# Antibody variants against a Limosilactobacillus MarR family regulator

The target is a MarR family transcriptional regulator from Limosilactobacillus: MKSKRLPTQDYIGPQIKTLSILIEKKMNAQLVANGINLTGTQISILAFLYDHQKTVTQKEIELKFKISHPTVREIIRRLVALNVVETTTSDQDRRQILLMLSTQGQKFMKENLKIIQDPAKKMESRLRDNIRESDYEIFQQVLHQMINNLQ

The starting Fv, with VH and VL each numbered sequentially: VH: EVQLVESGGGLVQPGGSLRLSCAASGFTVSSFWMNWVRQAPGKGLEWVGEIGSSFSDGTTHYAESVKGRFTISRDDSKNSLYLQMNSLKTEDTAVYYCARGNYPLYAYDEEDVYKAPWGQGTTVTVSS VL: DIVMTQTPLSLSVTPGQPASISCKSSQSFKGKSASRFVNWVLQKPGQSPQRLIYENSFRASGVPDRFSGSGSGTDFTLKISRVEAEDVGVYYCMQDALLTTFGQGTKLEIK

Computed backbone of the complex, before any changes:
Amino acid sequence: MKSKRLPTQDYIGPQIKTLSILIEKKMNAQLVANGINLTGTQISILAFLYDHQKTVTQKEIELKFKISHPTVREIIRRLVALNVVETTTSDQDRRQILLMLSTQGQKFMKENLKIIQDPAKKMESRLRDNIRESDYEIFQQVLHQMINNLQ
Amino acid sequence: EVQLVESGGGLVQPGGSLRLSCAASGFTVSSFWMNWVRQAPGKGLEWVGEIGSSFSDGTTHYAESVKGRFTISRDDSKNSLYLQMNSLKTEDTAVYYCARGNYPLYAYDEEDVYKAPWGQGTTVTVSS
Amino acid sequence: DIVMTQTPLSLSVTPGQPASISCKSSQSFKGKSASRFVNWVLQKPGQSPQRLIYENSFRASGVPDRFSGSGSGTDFTLKISRVEAEDVGVYYCMQDALLTTFGQGTKLEIK
């Protein structure tokens, strides 16, 4: 047998990209169906602020989410415009932007915590359908290693 | 039922070391920010440090008075929080409490979120 | 570090009368919503501390409605509309906007 070419859809990269797109589309649709008009990234940043319950630097968000400085800055501007995040400058380092949930952002997270968590739990459960627990655990380990290989 | 139980306190000489434990039941420790707070005899409360939830990658912060000498850690398999105290000083003599933070992303029971339990405390005496 | 300064440090109250405890921060909590980082803790005699007020003005579970918190900027207040015998203990304000700090405590006694 001399076939040296594999179909590109058999490569792990395209398959992971396809899976990621499907997950994102289904998650966003579930958020919209529950009346949440925010992207998954916006929700993730709000959830991080909610978990922290402190002021957080813009740098901490960049490091946590692996997102560039200009991109985080634009996301923050939009969250401020939605009145769910407030910003100020650090007294100790005037180049640092400090972030916190506004009163409205705190209320939004408290009222929608179950709605935000339920779609994620349903997605995780759906991804596990017809997969043995042992196989899923091996997949998680392999995926973690692939991520580390690209760092 | 949510509960925190501290242990490991005792008498130690200045310069010595001691490890405190905080065993949690009724909730998953890694889902919350967890705190150590101390109270010297006849004095007020003093925050010692904190360890973040798994969502916050277990980030630690310390009061200046203990930074470099104390280390907070967590063992998820034992659902327990630890305070390693090194280079102890007489001013470290206190009752040490562990306390759960508020607002866990993974709890659905709002009433349990705001109870914010404290342990009963364990006594550390640093004396010659 | 943000220093929280309580006044008075000791308070003796006749049962049924109101009480008020002031807490001042060394820095203004900047932002319209920053006051929510202020909390109040009660330590009754011989007991562990317990949360009384969170996010400046919300009562923790089981706390009677005679307790209220308020404030903004640098000035925060805990009020007890009618002091009862069970309210004896030491009241602490605290903030957790950055690193957590406590006030010195206010000892409440019944006259």

All structures and binding effects described here are predicted by computation, and none is measured experimentally.

## Trial 1: VL R36G

VL R36G is predicted to be strongly deleterious, so the starting design remains the current lead. This CDR-L1 arginine lies against target L101 and Q106, hydrogen bonding to the backbone of the first and the side chain of the second. Glycine has no side chain to do either job, which probably explains why the variant cannot be placed reliably on the target.

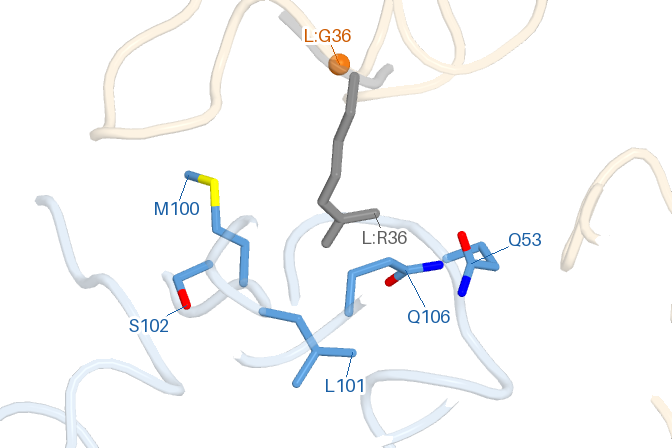
VL R36G overlaid on the earlier pose near target L101 and Q106, with the old side chain gray, the new residue orange and target residues blue. Here and below, any dashes link polar atoms that lie close in one sampled model; the text follows the consensus of the predictions, so the two can differ.

## Trial 2: VH L105G

The prediction for VH L105G is beneficial, and it becomes the current lead. The CDR-H3 leucine packs against target A47 and makes a backbone hydrogen bond to target Q117, whereas glycine only grazes target D51. Neighboring VH Y106 now engages target A47 and D51, although VH Y103 and VL E55 lose some packing. The gain may come from the loop settling differently.

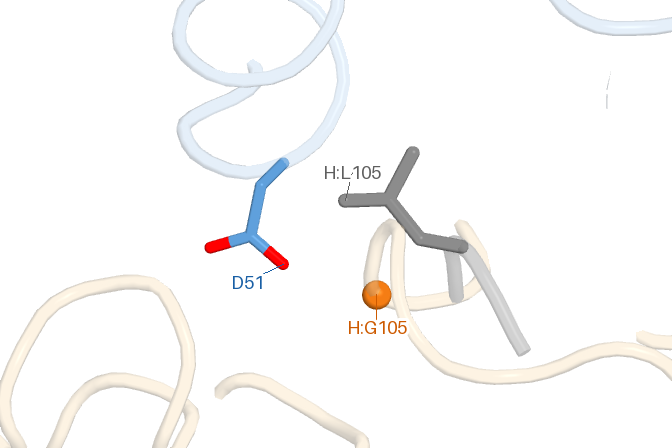
VH L105G beside target D51, with the old binder overlaid on the new pose.

## Trial 3: VL K30Y + VL S33K

Together, VL K30Y + VL S33K are predicted to be strongly deleterious and are dropped. In the current lead, VL K30 forms a salt bridge with target D91, while VL S33 hydrogen bonds to target E86 and T103. Tyrosine removes a charge, and lysine is much longer than serine. The variant has no dependable binding geometry, and either mutation could be responsible.

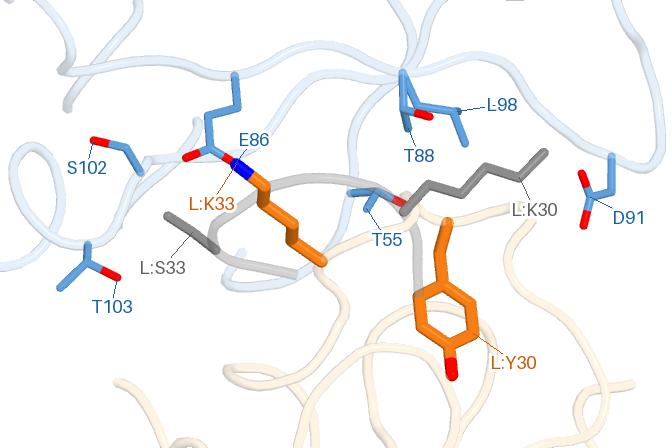
VL K30Y + VL S33K overlaid on the earlier pose near target E86, D91 and T103.

## Trial 4: VH W33Q + VH G105L

VH W33Q + VH G105L has a large deleterious predicted effect, leaving the current lead unchanged. The CDR-H1 tryptophan hydrogen bonds to target D51 and rests against target H52, while VH G105 makes little contact. No convincing complex emerges for the variant. Losing the indole is a plausible cause, but its effect cannot be separated from that of the returning leucine.

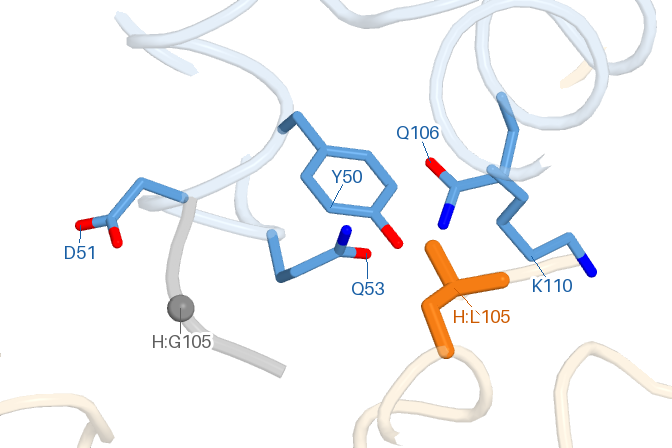
VH G105L overlaid on the earlier pose near target Y50, D51 and Q53.

## Trial 5: VH G105R

VH G105R is predicted to be deleterious, so glycine stays. Arginine packs against target D51, but VH Y106 loses its hydrogen bond and packing there, along with its contact with target M109. The arginine appears to compete with its neighbor without forming a compensating salt bridge.

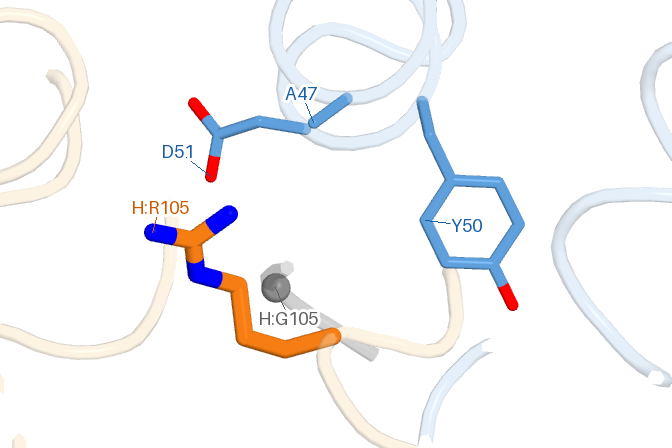
VH G105R with target A47, Y50 and D51.

## Trial 6: VL K30R + VL D96Q

The pair VL K30R + VL D96Q is predicted to be beneficial and gives the new current lead. Arginine keeps the salt bridge to target D91, and glutamine, like the aspartate before it, only brushes target Q53 and K54. Elsewhere, VH S56 gains a hydrogen bond to target H52, while VH Y106 and VL F37 lose some packing. Contacts at the mutated positions do not explain the improvement.

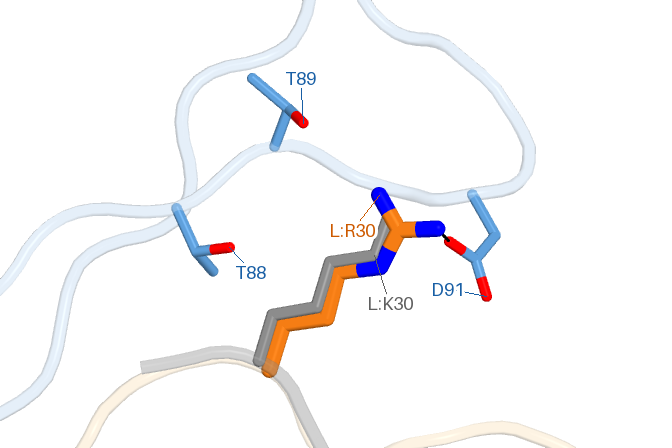
VL K30R with target T88, T89 and D91.

## Trial 7: VH E110D + VL A97V

VH E110D + VL A97V is predicted to be neutral and is not carried forward. Neither acid at VH 110 contacts the target consistently. In CDR-L3, valine retains one of alanine's backbone hydrogen bonds to target T55 but loses the bond between the main chains. New VH contacts with target Q53 may offset this and the other losses.

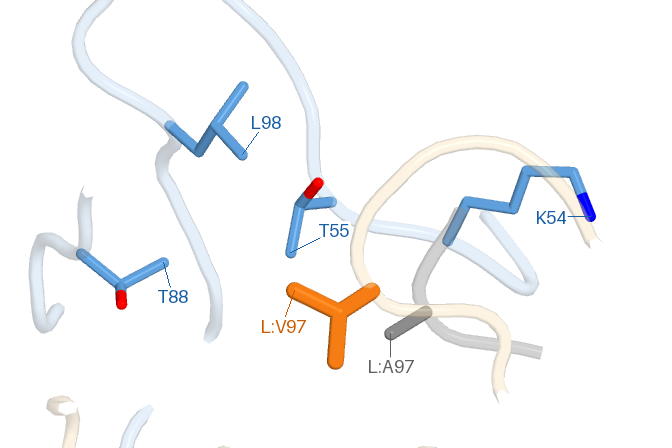
VL A97V with target K54, T55, T88 and L98.

## Trial 8: VL R30K

The reversion VL R30K is predicted to be neutral, and the current lead keeps arginine. Both basic side chains form the salt bridge with target D91, so they seem interchangeable here. This points to VL D96Q as the source of the gain in trial 6.

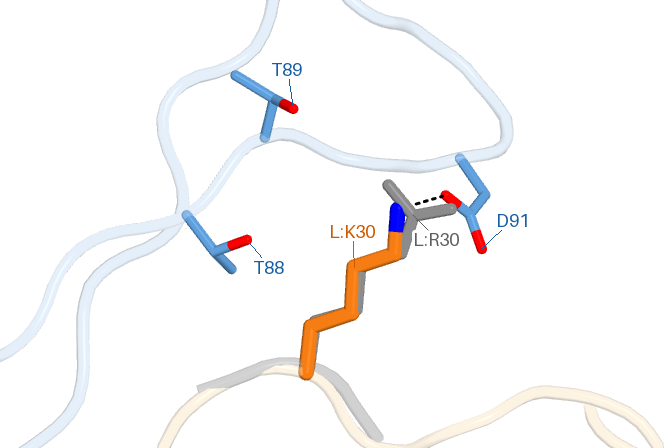
VL R30K with target T88, T89 and D91.

## Trial 9: VH S56G + VL R30D

A deleterious effect is predicted for VH S56G + VL R30D, and neither is kept. Glycine gives up the CDR-H2 serine's hydrogen bonds to target D51 and H52. Aspartate cannot pair with the similarly charged target D91 and only skims target T88. Both mutations remove polar contacts, so either or both could account for the decline.

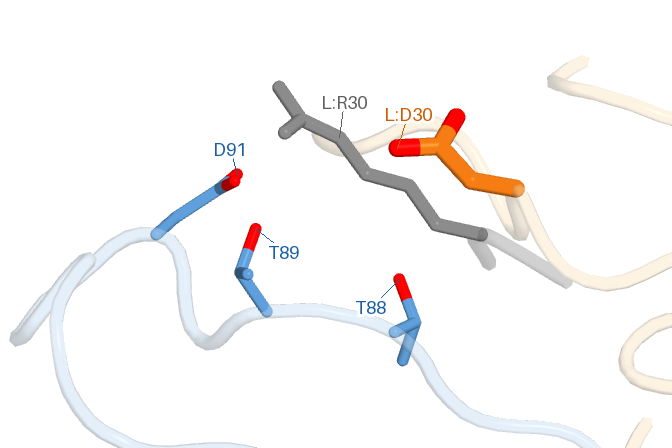
VL R30D with target T88, T89 and D91.

## Trial 10: VL A97G

VL A97G is predicted to be strongly deleterious, and the current lead stands. Alanine holds target T55 through backbone hydrogen bonds that glycine could in principle also make, yet the variant finds no reliable placement. The contacts alone do not explain this. Glycine may make the loop too flexible, which would fit the tolerance of valine in trial 7.

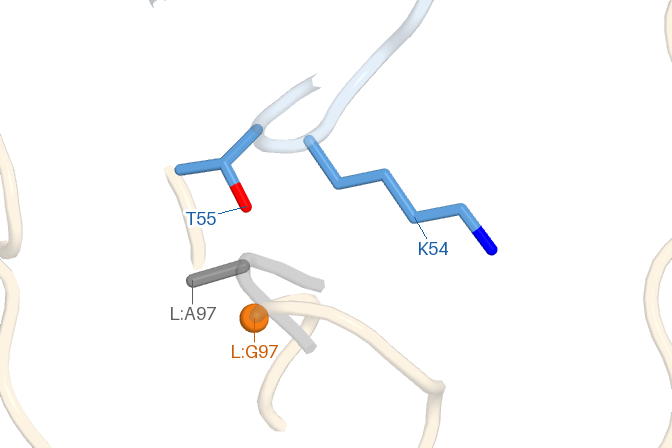
VL A97G with target K54 and T55.

## Trial 11: VH Y103D + VL R36Y

Combining VH Y103D + VL R36Y is predicted to be strongly deleterious, so both are discarded. In the current lead, VH Y103 lies against target Q53, and VL R36 hydrogen bonds to target L101 and Q106. The variant's binding mode is uncertain. Trial 1 suggests that the arginine matters, but exchanging an aromatic ring for a short acid at VH 103 could also contribute.

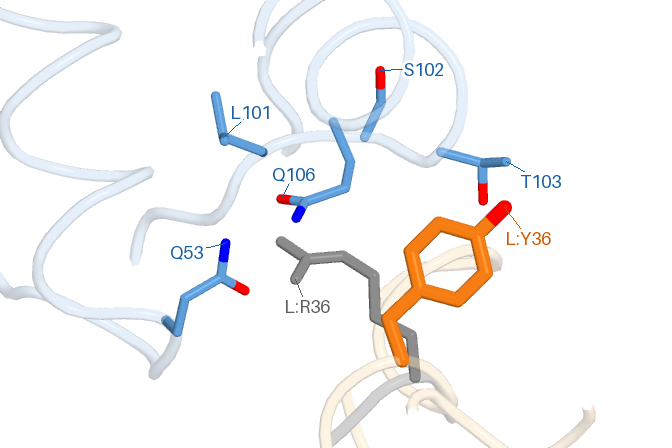
VL R36Y overlaid on the earlier pose near target Q53, L101 and Q106.

## Trial 12: VL S33K

On its own, VL S33K is predicted to be strongly deleterious and is dropped. Serine sits against target S102 and T103 and hydrogen bonds to target E86 and T103. With lysine, no trustworthy complex is obtained. Despite the nearby acid, the site probably needs a short hydroxyl-bearing side chain, and this mutation could suffice to explain trial 3.

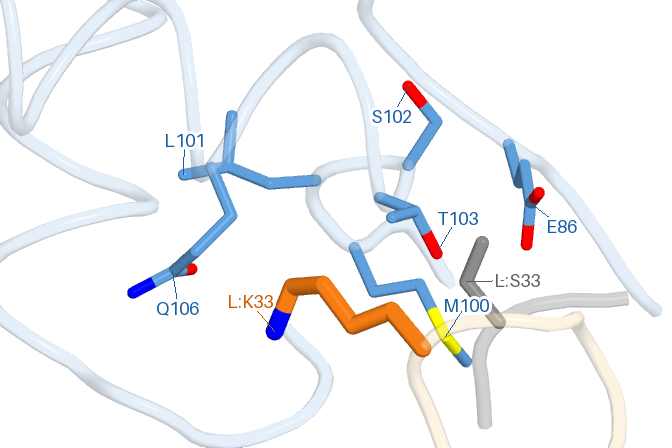
VL S33K with target E86, S102 and T103.

## Trial 13: VL G31A + VL Q96T

VL G31A + VL Q96T is predicted to be beneficial, and both enter the current lead. Each position goes from a glancing contact to a definite one: alanine packs against target M100, and threonine hydrogen bonds to the backbone of target Q53. A methyl group suits methionine and a hydroxyl suits exposed backbone, though their separate contributions are unresolved.

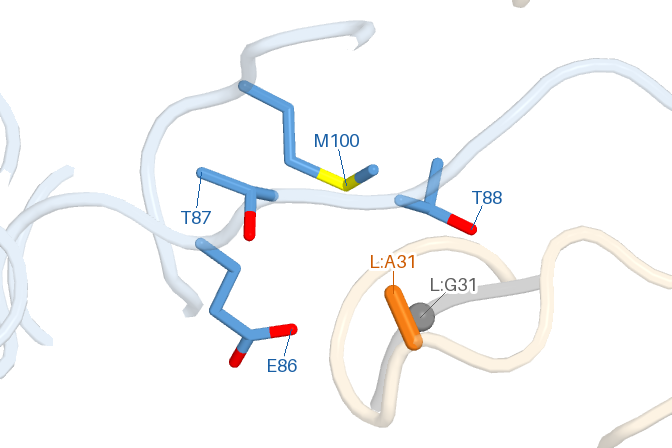
VL G31A with target E86, T88 and M100.

## Trial 14: VH S56Y + VL E55N

For VH S56Y + VL E55N the prediction is strongly deleterious, and the current lead is retained. Tyrosine trades serine's hydrogen bonds to target D51 and H52 for packing against those residues and target F48, plus a bond to the F48 backbone. In CDR-L2, asparagine loses glutamate's hydrogen bond to target Q106 and its salt bridge with target K110. The added packing apparently fails to repay the combined polar losses.

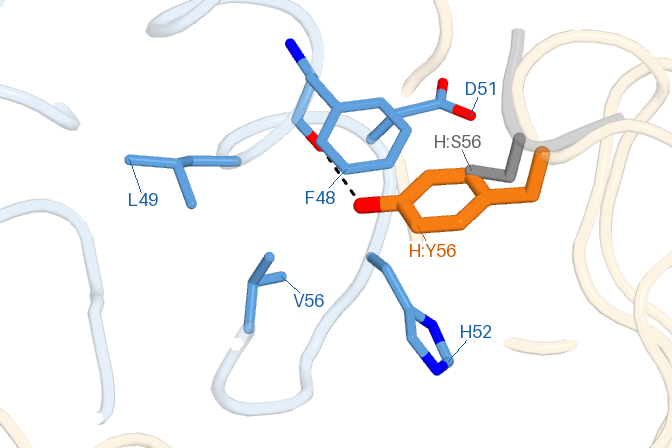
VH S56Y with target F48, D51 and H52.

## Trial 15: VH P104S + VH G105L + VL R30K

VH P104S + VH G105L + VL R30K is predicted to be beneficial and becomes the current lead. Beforehand, neither VH residue contacts the target steadily. Serine now brushes target Y50 and L113, while leucine packs against target A47, Y50 and D51 and regains its backbone bond to target Q117. VH Y108 also gains packing against target L113 and K114.

In the outgoing lead, VL R30 hydrogen bonds to target T89 but sits near the positive charge of target R94. Lysine makes only light contact with target T88 and D91. Since removing the leucine is favorable in trial 2, its value probably depends on context, perhaps on the adjacent proline, but no single mutation can be credited.

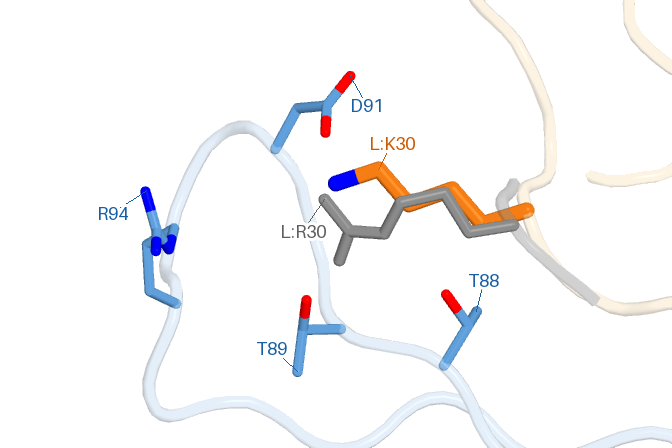
VL R30K with target T88, T89, D91 and R94.

## The final design

The best design overall is that of trial 15: VH: EVQLVESGGGLVQPGGSLRLSCAASGFTVSSFWMNWVRQAPGKGLEWVGEIGSSFSDGTTHYAESVKGRFTISRDDSKNSLYLQMNSLKTEDTAVYYCARGNYSLYAYDEEDVYKAPWGQGTTVTVSS VL: DIVMTQTPLSLSVTPGQPASISCKSSQSFKAKSASRFVNWVLQKPGQSPQRLIYENSFRASGVPDRFSGSGSGTDFTLKISRVEAEDVGVYYCMQTALLTTFGQGTKLEIK

It differs from the start by VH P104S + VL G31A + VL D96T, a combination predicted to be strongly beneficial. VH L105 and VL K30 are back to their starting identities.

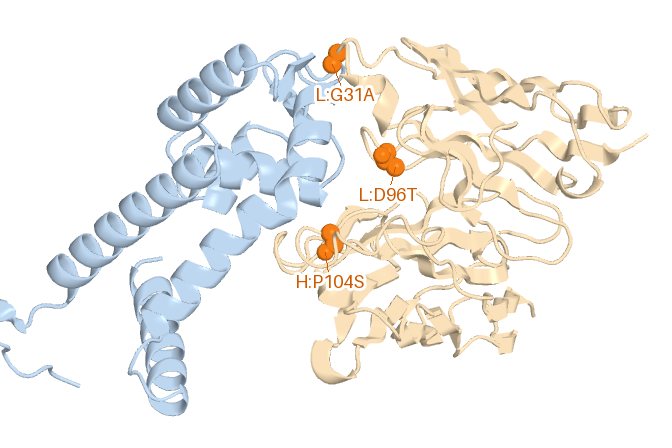
The final complex, with the target pale blue, the binder pale orange and side chains that differ from the start as orange spheres.

## What this target wants from a binder

The predictions favor a closely fitted polar network supported by aromatic packing. Around target D51 and H52, that means tryptophan at VH 33, small hydroxyls at VH 53 and 56, and phenylalanine at VH 55. Target E86 and T103 favor serine at VL 33, while target L101 and Q106 favor the long hydrogen bond donor VL R36. Alanine at VL 97 presents its backbone to target T55. These three VL positions have the clearest support from single mutations.

The modelled interface also pairs the acids VH E50, VH D57 and VL E55 with target K54, K64 and K110, respectively. At lightly engaged positions, the predictions favor alanine at VL 31, an uncharged polar residue at VL 96 and either lysine or arginine at VL 30. In CDR-H3, the best design pairs VH L105 with VH S104.

The predictions argue against glycine at VL 36 or 97, lysine at VL 33 and arginine at VH 105. Less directly, from paired mutations, they also discourage an acid facing target D91 and the replacement of VH W33, VH S56, VH Y103 or VL E55.